Engineer: The target is a nucleotidyltransferase domain-containing protein from Pseudanabaena cinerea: MESKVLLQRIKEIVYEIEPTAQIFLYGSRARANARPDSDWDILILVDGVVNPSRRDRLRHQIYEIEWETGEVICSIIRSRQEWNTPRFQQTPFSKSIEKEAILL

The starting antibody Fv is: VH: EVQLVESGPALVKPTQTLTLTCSFSGFSLDDLFTYDSWIRQPPGKALEWLALIETFGSKDYITYSSSLKTRLTISKDTSKSQVVLTMTNMDPVDTATYYCARSDIDIEELATAIDLWGRGTLVTVSS VL: QPVLTQPPSASGTPGQRVTISCSGSSSYNFFTGGSWYQQVPGTAPKLLIYGDNARASGVPDRFSGSKSATSASLAISGLQSEDEADYYCAALGGRYEIIWVFGGGTKLTVL

Computed backbone of the complex, before any changes:
Amino acid sequence: MESKVLLQRIKEIVYEIEPTAQIFLYGSRARANARPDSDWDILILVDGVVNPSRRDRLRHQIYEIEWETGEVICSIIRSRQEWNTPRFQQTPFSKSIEKEAILL
Amino acid sequence: EVQLVESGPALVKPTQTLTLTCSFSGFSLDDLFTYDSWIRQPPGKALEWLALIETFGSKDYITYSSSLKTRLTISKDTSKSQVVLTMTNMDPVDTATYYCARSDIDIEELATAIDLWGRGTLVTVSS
Amino acid sequence: QPVLTQPPSASGTPGQRVTISCSGSSSYNFFTGGSWYQQVPGTAPKLLIYGDNARASGVPDRFSGSKSATSASLAISGLQSEDEADYYCAALGGRYEIIWVFGGGTKLTVL
Repeated sequence: MESKVLLQRIKEIVYEIEPTAQIFLYGSRARANARPDSDWDILILVDGVVNPSRRDRLRHQIYEIEWETGEVICSIIRSRQEWNTPRFQQTPFSKSIEKEAILL
Repeated sequence: EVQLVESGPALVKPTQTLTLTCSFSGFSLDDLFTYDSWIRQPPGKALEWLALIETFGSKDYITYSSSLKTRLTISKDTSKSQVVLTMTNMDPVDTATYYCARSDIDIEELATAIDLWGRGTLVTVSS
Repeated sequence: QPVLTQPPSASGTPGQRVTISCSGSSSYNFFTGGSWYQQVPGTAPKLLIYGDNARASGVPDRFSGSKSATSASLAISGLQSEDEADYYCAALGGRYEIIWVFGGGTKLTVL
């Protein structure tokens, strides 16, 4: 599957459940230095509390895409409010997102 | 190939509303993750971004320049292949060349940039 | 008012290397949105450099870029007379919205 077509499907599915979500593509899996099996890393920021039920809904839809396409999609789902705290912003992960992520 | 062509009045009187249309031709899968902008440039001055729209399914993602937000409205009609900008209460300081532009993402670079520009259309605001 | 700061002018002689700076703040996203545009007078801008030193199609490899969290730099090596133009940097106005901001532009003169 073409990379943009896959990302479009992910964005569509996420927005059907979480219409205010922000979706970031990140990681070392940029096509220039990635293996052909396309290990996709995404960060999903949503407003409010992220409980297990809310997370599981998103992950289930993403899992269905993995089954249909054979792609591996690693998702991290976080509260935008929690993400924006100083403690989260100081983490190595937040710093890598700042440098090597693109908003979809 | 996709091309962007701006159209609208060359002359507008103060207080009038400007309506600019960006017509785009062609369709391809390269249209995925594209964002259409209006950008202006007063004669001899710097580029100023005005507004951006992405149409995603039945929904639009829209952002505006914070300083001009109250005067701007952007819309996109994919069935007509058009992006429209409306700017109210025009003033002589709004005299500029107005560009339609498109940005997309580069997955390998994890980056975005404005890779397609129209020729621009000069709008003069004068009595 | 331009949001990003560029020198208003730069100059060099043919064959020289010229750099153009672009300064902003940590509130701007230079890593994913940092880009450079060339504008020959009377024409529309065109993309030169984006991403991690990626060149747009047709841009010679004597054009290169670098960036940090708060700034970007354009370098032109082997300066040629056709490089005389205005150069603009851009970045995104934040991490969570797609909002473009431009520098004030740099007029490059080839002496």

Where does it sit?

Analyst: Binder residues carry HC or LC, for heavy or light chain, and target residues have no prefix. Numbering is sequential along each chain. Every structure here is modelled, and every verdict on binding comes from a predicted interface score, not a measurement.

HC L32, HC F33 and HC F56 lie along the target's first helix, between K4 and Y15, while HC D104 and HC E54 form salt bridges with K4 and K11. The third heavy-chain loop reaches L25, A32 and I102. LC Y96 rests against Q22, F24, L45 and W83.

Engineer: What happens with HC L32→I + HC L110→S + LC F31→E?

Analyst: That variant scores below the start. HC I32 loses V5, and LC E31 only grazes K99, where the phenylalanine packed. HC S110 gives up L25, E100 and I102 for hydrogen bonds to the backbone of A30 and A32. The new polar contacts may not repay the lost packing, but no mutation is isolated.

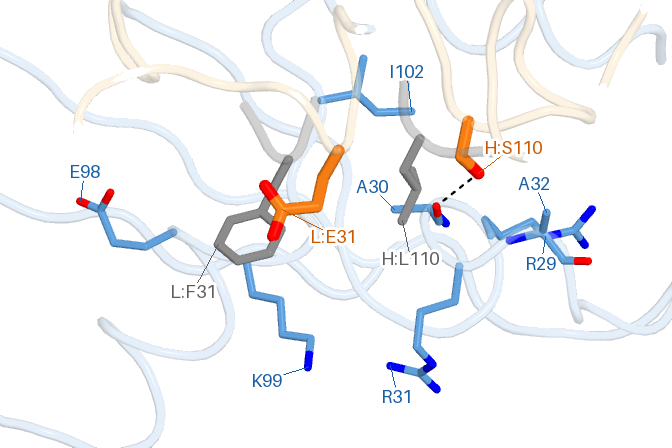
HC L110→S and LC F31→E near target A30, A32, K99 and I102, with old side chains gray, new ones orange and target residues blue. Dashes in these pictures mark polar contacts in a single prediction; the text goes by what most predictions agree on, which may be fewer bonds.

Engineer: And HC K59→R + HC T112→W?

Analyst: This pair is superior by the score and becomes the incumbent. Both original residues hardly reach the target. Now HC R59 packs against P19, while HC W112 covers I102 and hydrogen-bonds to the backbone of L103. Tryptophan offers a broad nonpolar face and a donor, which plausibly suits that hydrophobic stretch, though the credit belongs to the pair.

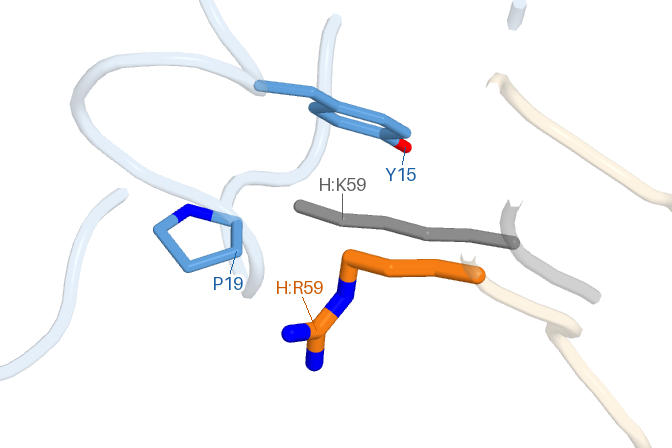
HC K59→R beside target Y15 and P19.

Engineer: On that incumbent, what about HC R59→K + HC I105→T?

Analyst: It is expected to be a much weaker binder. The restored lysine lets go of P19. HC T105 keeps the backbone hydrogen bond to K4 but loses I102, perhaps because threonine is smaller and more polar than isoleucine. Either change could contribute.

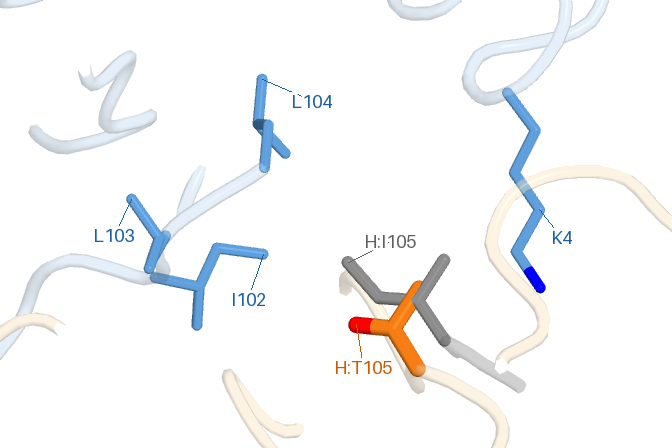
HC I105→T among target K4, I102, L103 and L104.

Engineer: How about HC F33→T + HC I107→R + LC Y96→H?

Analyst: By the model, it is far less likely to bind, and no reliable placement emerges. In the incumbent, HC F33 lies between the first helix and L104, HC I107 touches S3, K4 and L7, and LC Y96 covers F24 and L45. Making all three more polar may be too disruptive, but the new contacts are unknown.

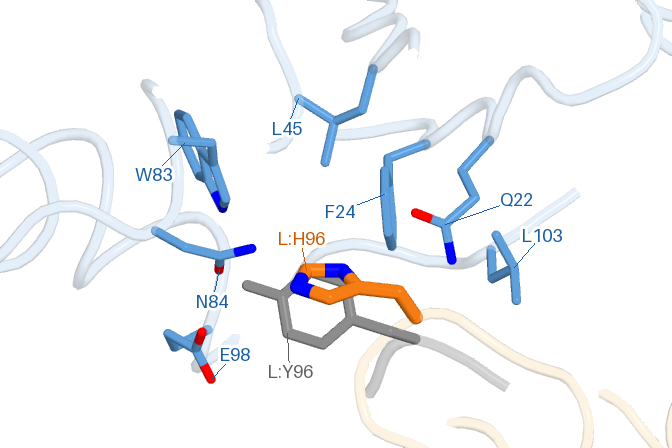
LC Y96→H with target Q22, F24, L45 and W83.

Engineer: What does HC L32→W + HC I105→E + HC I107→V do?

Analyst: It scores far below the incumbent, again without a trustworthy pose. All three original residues touch K4, and they also reach V5, I102 and L7, respectively. A bulky ring could crowd the helix, and a carboxylate could suit I102 poorly, but those are inferences from chemistry alone.

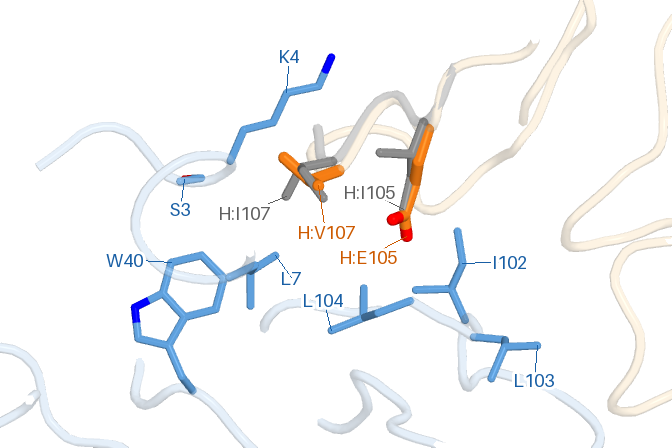
HC I107→V and HC I105→E laid onto the earlier design's pose, near target S3, K4, L7 and I102.

Engineer: And HC D104→Y alone?

Analyst: That is expected to hurt. Aspartate forms a salt bridge with K4, whereas the neutral tyrosine merely brushes it. HC F33 also loses K11, and HC I107 loses S3. Since this is a single mutation, it is good evidence that the charge pairing matters.

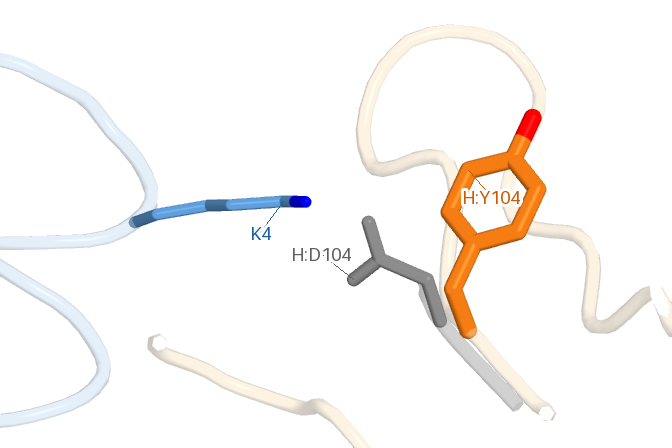
HC D104→Y next to target K4.

Engineer: What about HC L32→D + HC I105→V + LC Y96→S?

Analyst: The combination is greatly inferior by the score. HC D32 trades packing on K4 and V5 for a hydrogen bond and contact with Q8. HC V105 retains the isoleucine's contacts. LC S96 keeps its backbone bond to Q22 but loses F24, L45 and the hydrogen bond to W83. The missing ring is a plausible cause, though it isn't isolated.

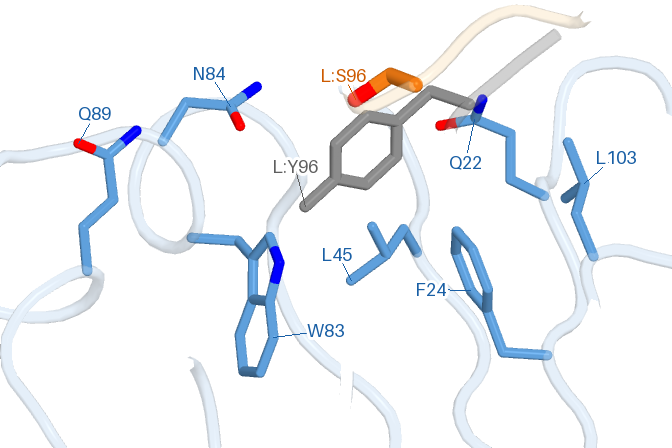
LC Y96→S facing target Q22, F24, L45 and W83.

Engineer: How does HC L110→M fare?

Analyst: It scores above the incumbent and replaces it. Leucine here lies against A30 and R31. Methionine keeps A30 and reaches L25 and I102, probably because its longer, flexible chain fits between those nonpolar groups. HC Y35 also gains a hydrogen bond to the backbone of L104.

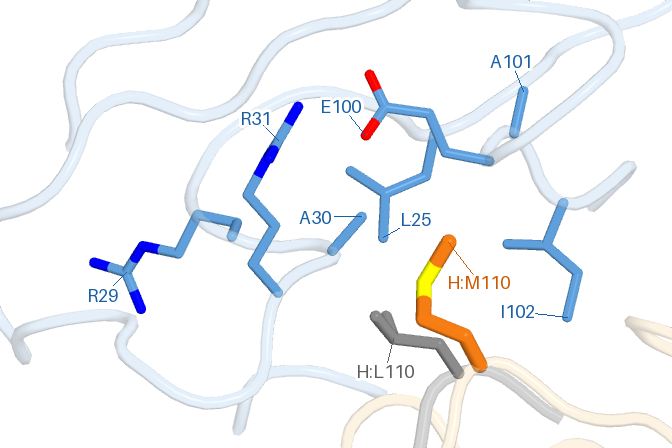
HC L110→M among target L25, A30, R31 and I102.

Engineer: With that methionine, what about HC F56→Y + HC Y61→I + LC Y96→V?

Analyst: The model makes this much less likely to bind. HC Y56 retains Y15 but loses Q8, K11 and E12. HC I61 loses P19, including a hydrogen bond to its backbone. LC V96 holds only Q22, leaving F24, L45 and W83. Both chains shed contacts, so the blame can't be assigned.

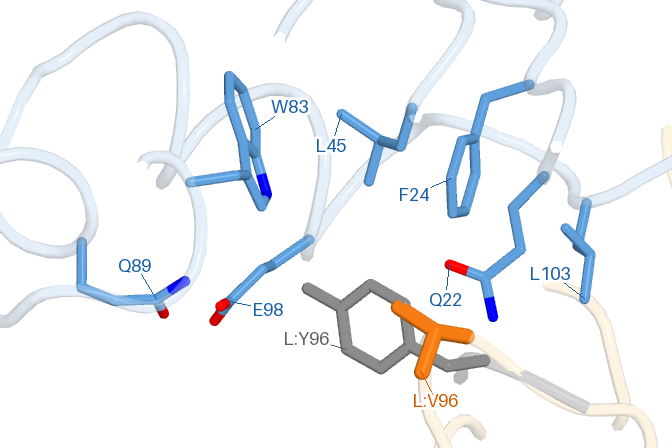
LC Y96→V beside target Q22, F24, L45 and W83.

Engineer: And HC G57→A?

Analyst: The score is essentially unchanged, so the incumbent stays. Neither residue contacts the target consistently, and the loop apparently tolerates the extra methyl group.

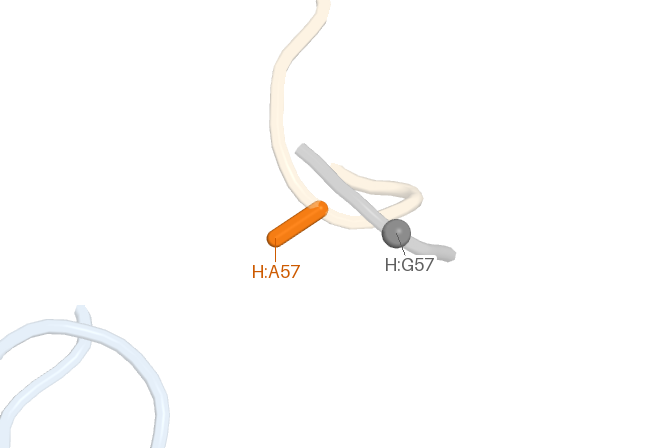
HC G57→A, with no target residue near enough to be drawn.

Engineer: What about its neighbour, HC F56→V?

Analyst: This scores about level with the incumbent and isn't carried forward. Valine loses Q8 but still packs against K11, E12 and Y15. An aromatic ring seems unnecessary on this part of the helix.

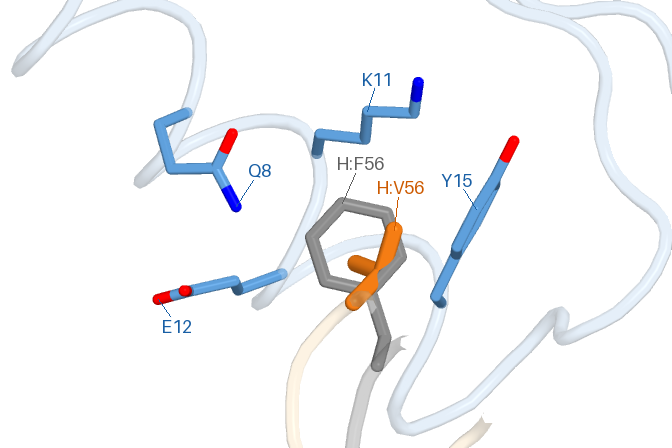
HC F56→V against target Q8, K11, E12 and Y15.

Engineer: How about HC D30→E + HC D104→L + HC A111→W?

Analyst: Together they are expected to hurt badly. HC E30 loses a marginal contact with K4, and HC W111 hardly touches I102, just like the alanine. HC L104 cannot form the K4 salt bridge, echoing the tyrosine result. HC Y35 and HC F56 also lose contacts, so the bridge may be only part of the explanation.

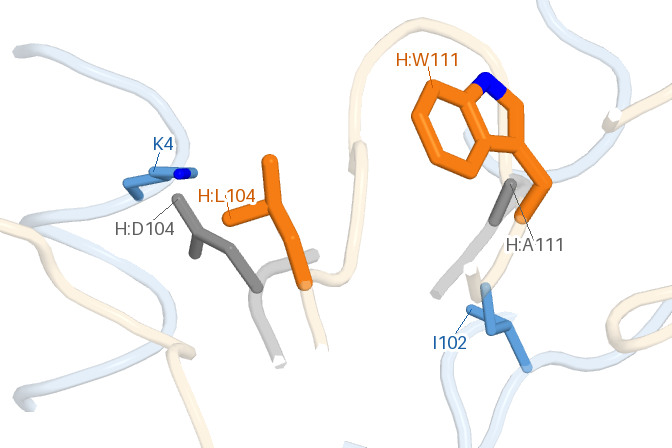
HC D104→L and HC A111→W near target K4 and I102.

Engineer: What does HC L32→P + HC F33→L give?

Analyst: It roughly ties with the incumbent, which stays. HC P32 keeps V5 and Q8 and adds K4. HC L33 keeps K4 and L7, loses K11 and L104, and gains a backbone hydrogen bond to Q8. Those gains and losses may cancel.

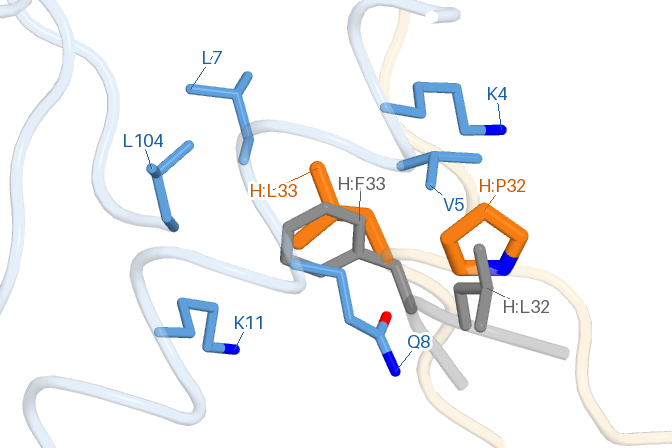
HC F33→L and HC L32→P along target K4, V5, L7 and Q8.

Engineer: And HC F33→L + HC F56→G + LC T32→K?

Analyst: This is expected to be a stronger binder and becomes the incumbent. HC L33 keeps the phenylalanine's helix contacts, though not L104. HC G56 gives up side-chain packing, and both residues make backbone hydrogen bonds to Q8. LC T32 touched only I102, while the longer lysine also lies along E100 and A101 and hydrogen-bonds to the backbone of A30. HC R59 shifts from P19 to Y15, despite coming near the like-charged K11. The lysine's reach may help, but no variant tests it alone.

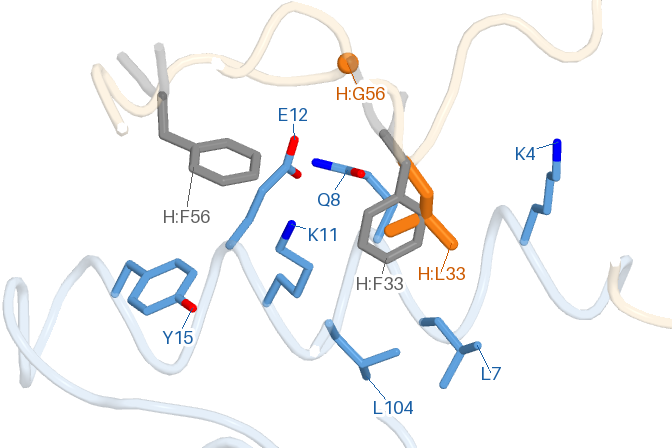
HC F33→L and HC F56→G along target K4, L7, Q8, K11 and Y15.

Engineer: Which design is best overall?

Analyst: That one, carrying HC F33→L + HC F56→G + HC K59→R + HC L110→M + HC T112→W + LC T32→K. It scores far above the start, with a confidently predicted interface: VH: EVQLVESGPALVKPTQTLTLTCSFSGFSLDDLLTYDSWIRQPPGKALEWLALIETGGSRDYITYSSSLKTRLTISKDTSKSQVVLTMTNMDPVDTATYYCARSDIDIEEMAWAIDLWGRGTLVTVSS VL: QPVLTQPPSASGTPGQRVTISCSGSSSYNFFKGGSWYQQVPGTAPKLLIYGDNARASGVPDRFSGSKSATSASLAISGLQSEDEADYYCAALGGRYEIIWVFGGGTKLTVL

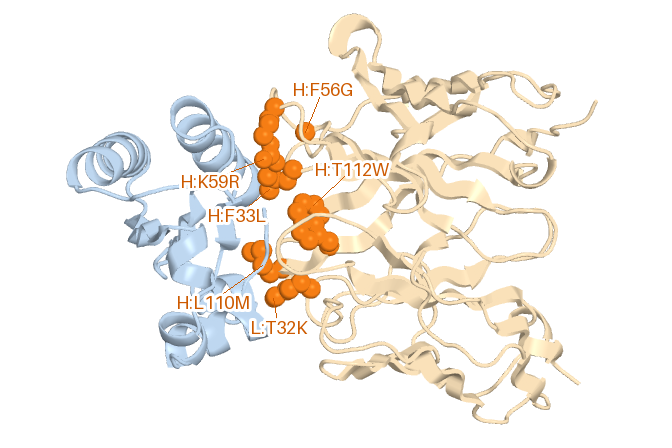
The final complex, with the target pale blue, the binder pale orange and side chains that differ from the start as orange spheres.

Engineer: So what does this target want?

Analyst: The predictions favor acidic partners for its helix lysines: HC D104 for K4 and, though never varied, HC E54 for K11. They favor nonpolar side chains at HC 32, 33, 105 and 107, and flexible methionine at HC 110 to reach L25 and I102. HC W112, HC R59 and LC K32 extend the interface, although each helps as part of a combination. HC 56 can be small.

They argue against removing the charge at HC 104, making the hydrophobic positions polar, or replacing LC Y96, whose ring covers F24 and L45. Those last two cautions rest only on variants with several mutations.